# Substitutions in a nanobody designed against a ferritin-like diiron protein

The target was a ferritin-like diiron domain-containing protein from Gammaproteobacteria.

Target sequence: MNTTFKTLENLLHNAIDIHHRAGLLYRSLATSTTDERCHMLLDEMAGKEDQMATLIKEFAERAQPRILNTYLQYTLEENPEDVIAAAAPEGAVTITEIGELGQKLHSYQIGLMEGALREVASGEACELLQDILQLEKAEGRAFTRRADSVYGM

Starting nanobody, numbered sequentially along the chain: QVQLVESGGGSVQAGGSLRLSCAASGNIFGVFVMGWFRQGPGKEREGVASISTYSGFTYYTDSVKGRFTISQDNAKNTIYLQMNSLKPEDTAMYFCAGSRRLWGDSWTPEDIDYWGRGTQVTVSS

Folding the sequences together gives this model.
């Protein structure tokens, strides 16, 4: 059954939870790997997920209740649990597989915000979502540059 | 595997209060949402309240809003349902439930991955 978000607040809380679960996955993989580069990259990725979850929480906490109650009626095409499960590597992880995992989960998170924006025509709710989307995109670009230069990806 | 154990059920007169507890144990990593369902005599099981275990987002069915409060203690992996101003219509078997899915607009049995055994709540007129 696919998740439907009725309000902006509902969407933001689920976005926070998605970032949290991505961070838990990365930490789980970091615990099980013996490759120091993989461990370091996964720890960094987990920290960035926590950071993004905190930022979205701050946006939600600062928003007026009127904005948070904005009606969306947005149904996901894929539930994040299924995306996370499908993206998880089988067996020992390589630096390349970690990069692919990060890119896949990040693209999903961007898609979540873009989908919500299609349901909100204008106003303060739209501006809030655009701010969050820009932070997501900036994080994705920073990850790509770092992965290329530091970890040989 | 996840085990959910409820406690706190009982009999109370209309207007009274009860507090239900549900302790979760096992591999709870995948449990994203926890909450309560109830099934009254001759009725289908219905969602009552739920809470997102990380973000703390809560949902309540309309008939309990303002009277019931769901909360959690993550250190103990336990959720609670404070039930105030109880009515005879609240009489039901109350089930703790856990889900690995996000959800936005409803709390239905189809979303549930783990069920507790239930605790009886009886409200007399």
């Amino acid at each position: 059954m696919n998740t439907t978000f009725k309000t902006l607040e509902n969407l933001l809380h689920n976005a926070i939870d998605i970032h949290h679960r991505a961070g838990l996955l990365y930490r789980s993989l970091a615990t099980s790997t013996t490759d120091e580069r993989c461990h370091m990259l996964l720890d960094e990725m987990a920290g960035k997920e926590d950071q993004m979850a905190t930022l979205i929480k701050e946006f939600a906490e600062r928003a007026q209740p009127r904005i948070l109650n904005t009606y969306l009626q947005y149904t996901l095409e894929e539930n994040p649990e299924d995306v996370i499960a499908a993206a998880a590597p089988e067996g020992a992880v390589t630096i390349t597989e970690i990069g692919e995992l990060g890119q896949k989960l990040h693209s999903y998170q961007i898609g979540l915000m873009e989908g919500a924006l299609r349901e909100v025509a204008s106003g303060e709710a739209c501006e809030l979502l655009q701010d969050i989307l820009q932070l997501e995109k900036a994080e994705g670009r920073a990850f790509t540059r770092r992965a290329d230069s530091v970890y040989g990806m | 595997q996840v085990q959910l154990v409820e406690s706190g059920g009982g009999s109370v007169q209309a207007g009274g209060s009860l507090r239900l507890s549900c302790a979760a144990s096992g591999n709870i990593f995948g449990v994203f949402v926890m909450g309560w369902f109830r099934q009254g005599p001759g009725k289908e099981r219905e969602g009552v309240a739920s809470i997102s275990t990380y973000s703390g987002f809560t949902y309540y069915t309309d008939s309990v809003k303002g009277r019931f409060t769901i909360s959690q203690d993550n250190a103990k992996n336990t959720i609670y349902l404070q039930m105030n101003s109880l009515k005879p219509e609240d009489t039901a078997m109350y089930f703790c439930a856990g889900s690995r899915r996000l959800w936005g607009d409803s709390w239905t049995p189809e979303d549930i991955d783990y069920w507790g055994r239930g605790t009886q709540v009886t409200v007399s007129s």

All structures and binding outcomes here are predictions, with no experimental measurements behind them.

## Mutant 1: F32->I and W103->L

The substitutions F32->I and W103->L were judged a loss for predicted binding. In the starting nanobody, F32 of CDR1 rested against target R21, while W103 of CDR3 only grazed target T3, N10 and N14. The mutant could not be placed reliably on the target, so its contacts were unknown. Losing an aromatic face beside an arginine may have mattered, but this pair alone could not assign the blame. The starting design remained the parent.

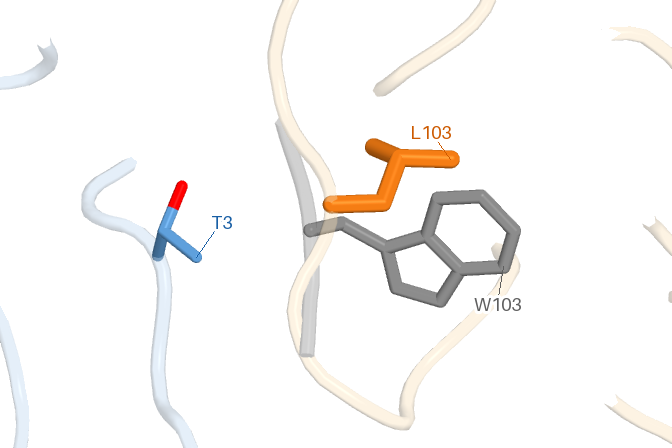
W103->L near target T3, with the old side chain in gray, the new one in orange and the target residue in blue. Only one of the repeated predictions is pictured each time, with dashes for its possible hydrogen bonds; the text goes by what most predictions agree on, which may be fewer bonds.

## Mutant 2: S52->L

Grafting S52->L onto the parent loosened its predicted grip on the target. The small serine in CDR2 had made only glancing contact with target D17, and the leucine mutant had no dependable binding geometry. A larger, nonpolar group may have been hard to accommodate beside that carboxylate with the surrounding binder residues as they were. The parent was kept.

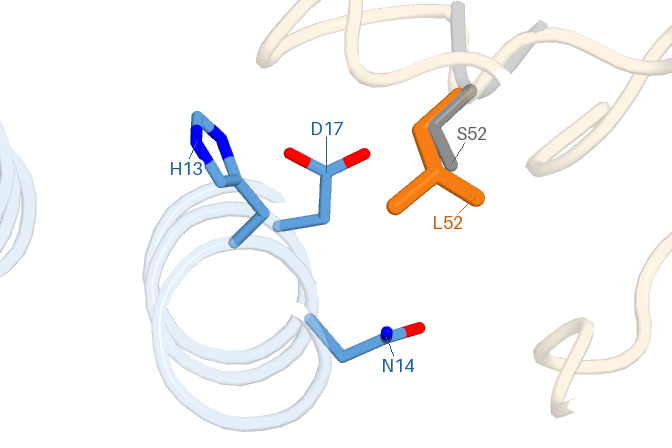
S52->L beside target H13, N14 and D17.

## Mutant 3: F32->Y and S52->E

The mutant carrying F32->Y and S52->E was predicted to bind more loosely than the parent. Tyrosine added a hydroxyl to the ring that had lain against target R21, and glutamate brought a negative charge to a position near target D17. Repulsion between the two acids was a plausible cause, but no trustworthy complex emerged and neither change was tested alone. Both were discarded.

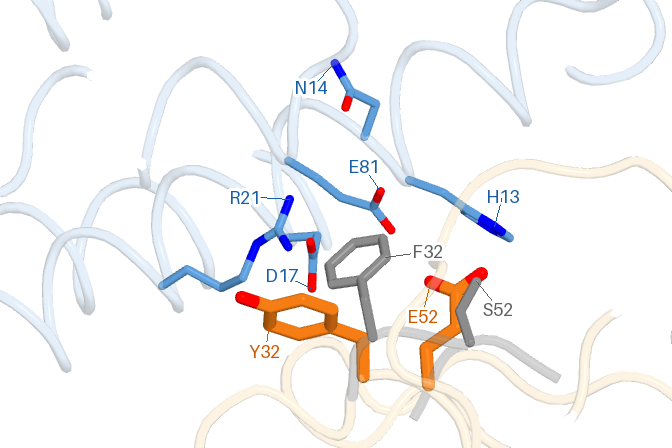
F32->Y and S52->E with target H13, N14, D17, R21 and E81.

## Mutant 4: Y54->V and G104->L

When Y54->V and G104->L were applied, binding was expected to weaken. Binder Y54 had covered I16 and H20 on a target helix, and binder G104 had skimmed target T3, T4 and N10. Valine has much less reach than tyrosine, while replacing glycine adds bulk and restricts the backbone. Either effect could have contributed, although the mutant's placement was too uncertain to tell. The parent stood.

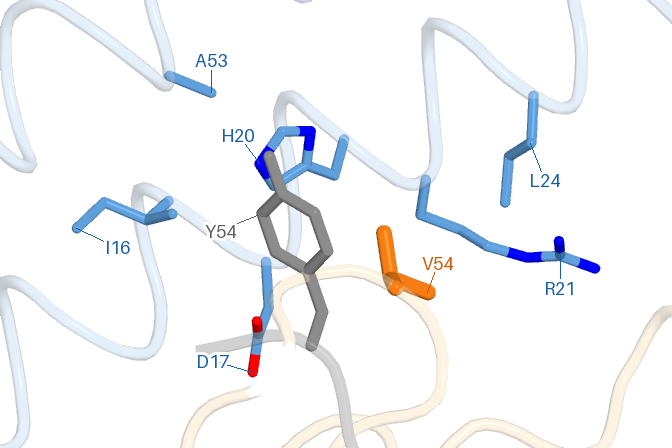
Y54->V among target I16, D17, H20, R21, L24 and A53.

## Mutant 5: Y54->K and F57->L

With Y54->K and F57->L, the nanobody was predicted to bind worse. The pair removed two aromatic rings from CDR2, that of Y54 from target I16 and H20, and that of F57 from target E9, N10 and H13. No reliable new contacts could be assigned. Lysine and leucine perhaps covered this helix less well than flat rings did, and neither was retained.

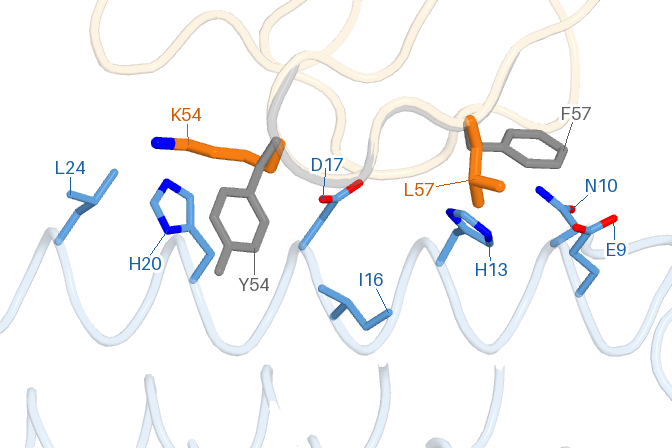
Y54->K and F57->L laid onto the parent's pose, near target E9, N10, H13, I16 and H20.

## Mutant 6: W103->L

For W103->L alone, the direction of predicted binding was upward. Leucine brushed target T3, N10 and N14 just as lightly as tryptophan had, so the contacts did not explain the gain. The result did clarify mutant 1: since leucine was favorable alone, the loss there pointed to F32->I. The design carrying L103 became the parent.

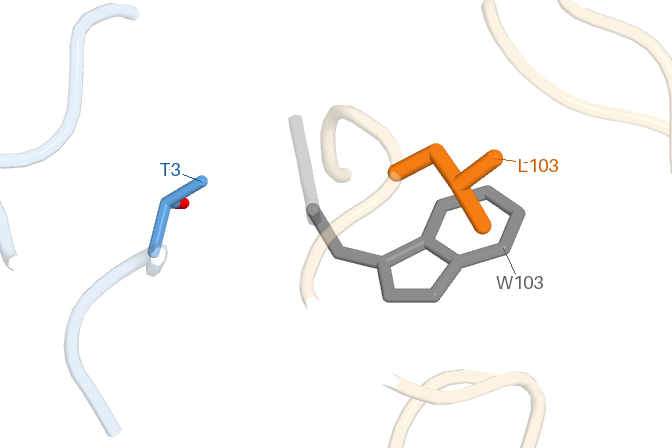
W103->L next to target T3.

## Mutant 7: R101->L

R101->L amounted to a large loss for predicted binding. This CDR3 arginine had donated a hydrogen bond to the backbone of target M1 and formed a salt bridge with target E81. A leucine side chain can do neither, which probably explained why the mutant found no convincing position on the target. The arginine stayed.

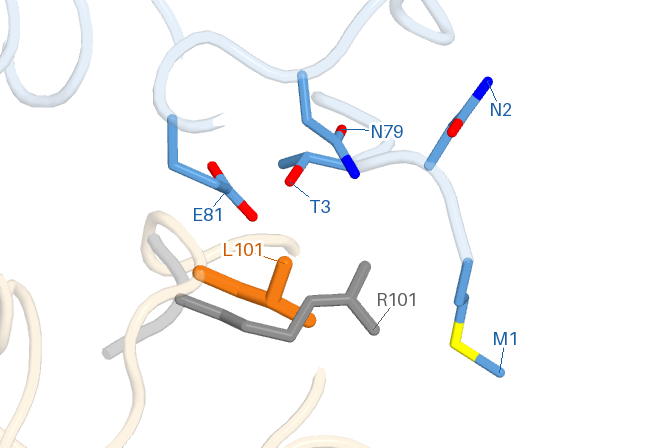
R101->L with target M1, N2, T3, N79 and E81.

## Mutant 8: F29->Y

Introducing F29->Y into the parent left its modelled grip about the same. The CDR1 phenylalanine had leaned on target L24, whereas tyrosine scarcely reached it. That this contact could fade at little cost suggested that it was peripheral. The parent kept F29.

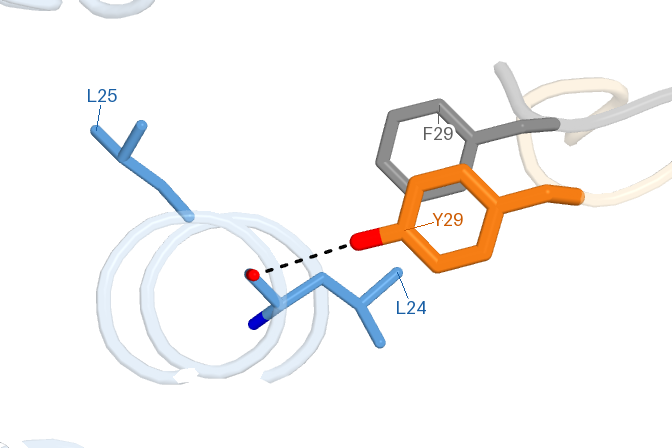
F29->Y beside target L24 and L25.

## Mutant 9: S52->L and D105->L

The combination of S52->L and D105->L was computed to bind far more loosely than the parent. Binder S52 had lain at the edge of target D17, and binder D105 had sat against target K6, an acid beside a base. Both polar groups were lost, and no reliable complex was obtained. Because S52->L had already been unfavorable alone, the share due to D105->L was unclear. The pair was dropped.

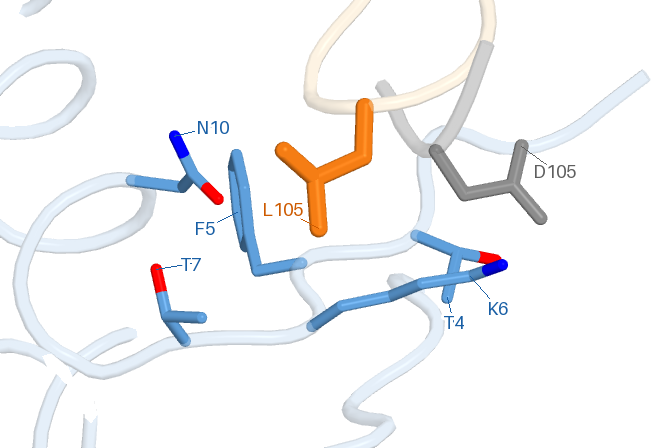
D105->L near target T4, F5, K6, T7 and N10.

## Mutant 10: F32->Q

Once F32->Q was applied, the hold on the target was expected to weaken. Glutamine offered hydrogen-bonding groups but lacked the ring that had met target R21, and its own contacts could not be established. Together with mutant 1, this suggested that neither a branched hydrocarbon nor a flexible amide could stand in for that ring. The parent was unchanged.

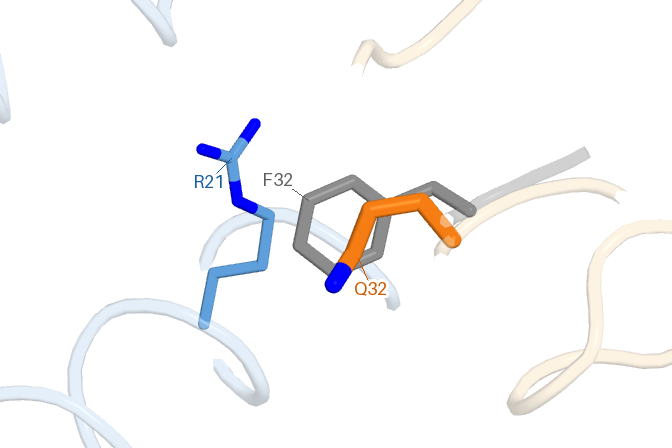
F32->Q beside target R21.

## Mutant 11: Y54->F

With Y54->F in place, the nanobody was predicted to bind worse. Phenylalanine preserved the contacts with target I16 and H20 and added target A53, while binder F32 gained a contact with target L24. Elsewhere, however, binder R101 lost its hydrogen bond to the backbone of target M1. The added packing may have been too little to offset the loss of that bond or of the tyrosine hydroxyl. Y54 was retained.

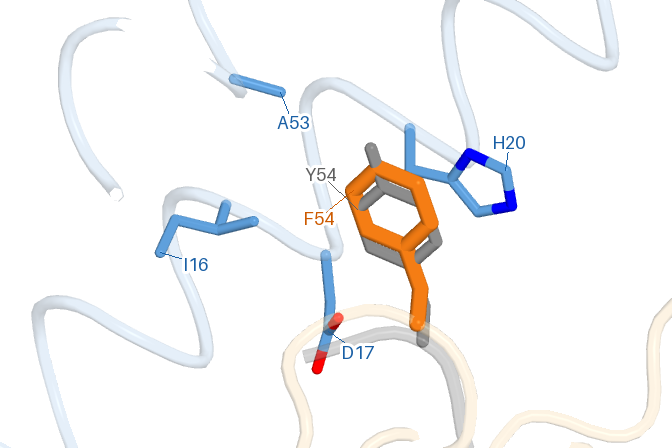
Y54->F with target I16, D17, H20 and A53.

## Mutant 12: F57->R

F57->R sent predicted binding sharply downward. The phenylalanine had lain across target E9, N10 and H13. Arginine could in principle have paired with that glutamate, but no credible arrangement emerged. This patch seemed to suit a neutral aromatic surface better than a long, charged chain, and F57 stayed.

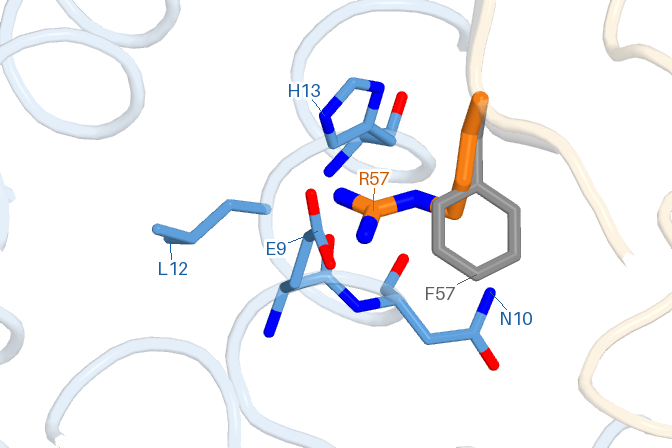
F57->R laid onto the parent's pose, with target E9, N10, L12 and H13.

## Mutant 13: T53->R and D105->L

T53->R with D105->L was judged a large loss for predicted binding. Binder T53 had made no consistent contact with the target, whereas D105 had adjoined target K6. Adding a base and removing an acid made the binder more positive, and arginine might also have disturbed CDR2. With the mutant's placement uncertain, these explanations could not be separated. The parent was kept.

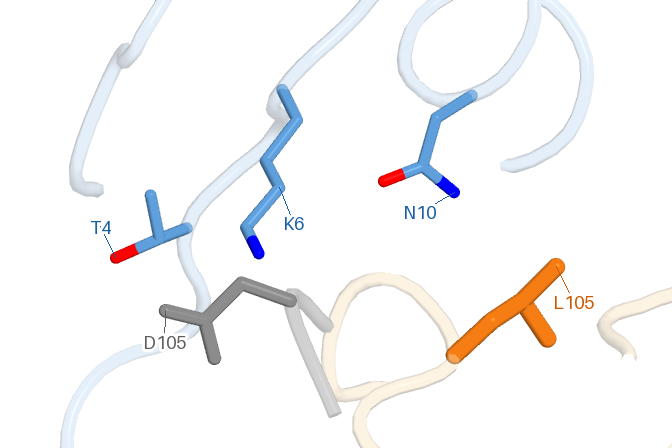
D105->L laid onto the parent's pose, near target T4, K6 and N10.

## Mutant 14: L103->R and D105->R

Grafting L103->R and D105->R onto the parent greatly loosened its predicted grip. The first replaced a leucine that lightly touched target T3, N10 and N14, and the second reversed the charge beside target K6. Repulsion from that lysine, or crowding in a loop already carrying R100 and R101, was a reasonable inference, though no dependable structure supported it. Neither substitution was carried forward.

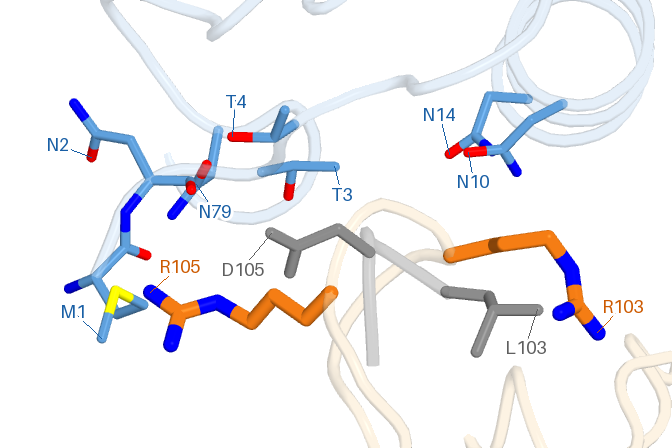
L103->R and D105->R laid onto the parent's pose, with target M1, T3, T4, N10, N14 and N79.

## Mutant 15: F32->H and S52->L

The mutant carrying F32->H and S52->L was predicted to bind far more tightly than the parent. Histidine kept the contact with target R21, extended it to target P80 and E81, and formed hydrogen bonds to target D17 and E81. Its ring apparently supplied both a flat face for the arginine and polar nitrogens for the acids. Leucine settled against target H13, N14 and D17, where serine had only grazed the last of these.

The nanobody also shifted on the target. Binder Y54 left target I16, met target R21 and L24, and gained a backbone hydrogen bond to target D17. Binder S55 gave up its hydrogen bond and packing with target H13.

S52->L had appeared in two unfavorable mutants, both with F32, so histidine may have allowed an arrangement with room for leucine. F32->H was never tested alone, however, and the credit belonged to the pair. Both entered the new parent.

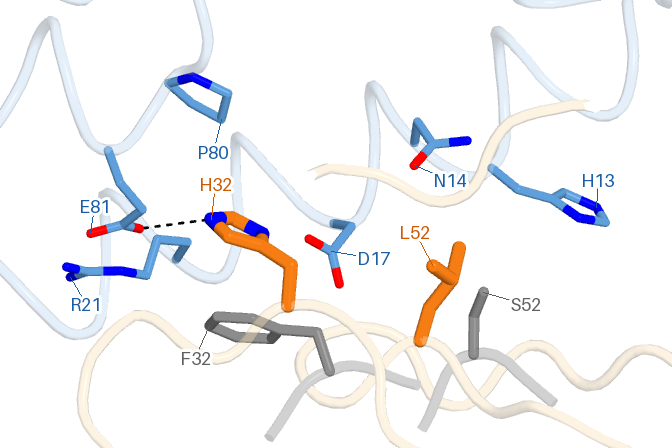
F32->H and S52->L among target H13, N14, D17, R21, P80 and E81.

## Mutant 16: D105->L and S106->P

When D105->L and S106->P were applied, binding was expected to strengthen. In the shifted parent, D105 had packed against target K6, formed a salt bridge with it, and shared a main-chain hydrogen bond with target T4. Leucine gave up the salt bridge, kept the other two interactions and also reached target N10.

Neither serine nor proline at binder position 106 contacted the target consistently, although proline may have stiffened the loop. D105->L had earlier appeared in two large losses with other partners and another parent, so its own contribution remained unresolved. Both substitutions were kept.

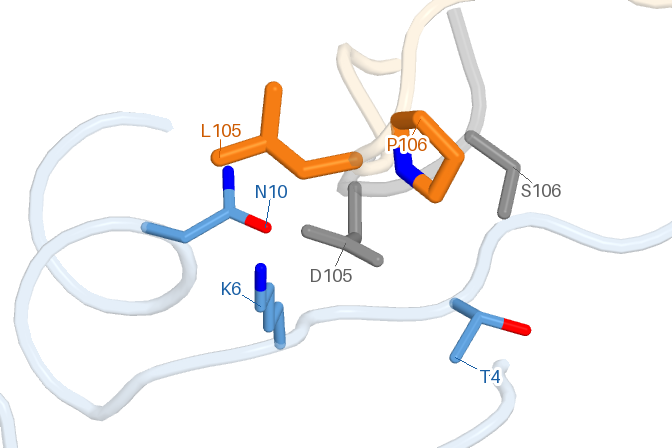
D105->L and S106->P with target T4, K6 and N10.

## The resulting design and the target's preferences

Mutant 16 was the best design overall, carrying F32->H, S52->L, W103->L, D105->L and S106->P. It was predicted to bind far better than the starting nanobody, and its interface was modelled with confidence.

Final sequence: QVQLVESGGGSVQAGGSLRLSCAASGNIFGVHVMGWFRQGPGKEREGVASILTYSGFTYYTDSVKGRFTISQDNAKNTIYLQMNSLKPEDTAMYFCAGSRRLLGLPWTPEDIDYWGRGTQVTVSS

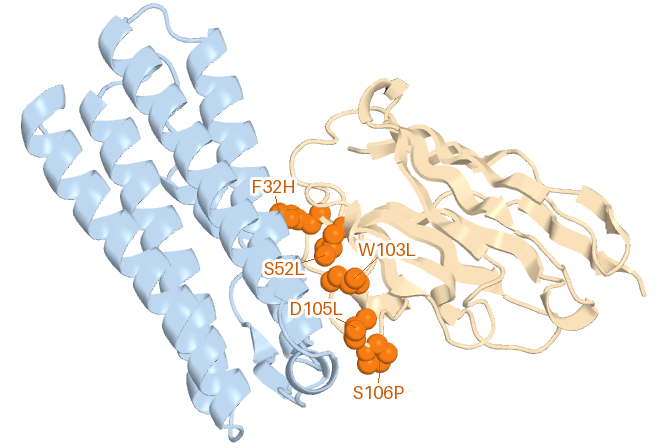
The whole final complex, with the target in pale blue, the binder in pale orange and the side chains that differ from the start as orange spheres.

Along the target helix from H13 to L24, the predictions favored binder rings combined with well-placed polar groups. Histidine at position 32 bridged target D17 and E81, accompanied by leucine at 52. Tyrosine was preferred at 54 and phenylalanine at 57, while binder S55 and Y59 added hydrogen bonds to target D17 and H13, respectively.

In CDR3, the favored design used two arginines followed by a leucine-rich stretch. Binder R100 paired with target E81, R101 lay against target M1, and L102 nestled among target F5, N14, I18 and P80. Binder L103 made backbone hydrogen bonds to target N10 and N14, and L105, accompanied by P106, held target T4, K6 and N10.

The predictions argued against removing the ring at binder position 32 or 57, the hydroxyl at 54, or the arginine at 101. They also disfavored new charged residues at 52, 53, 54 and 103 and a charge reversal at 105, though these were tried only in pairs. Leucines at 52 and 105 were favored only in particular company, so they are best carried together with H32 and P106.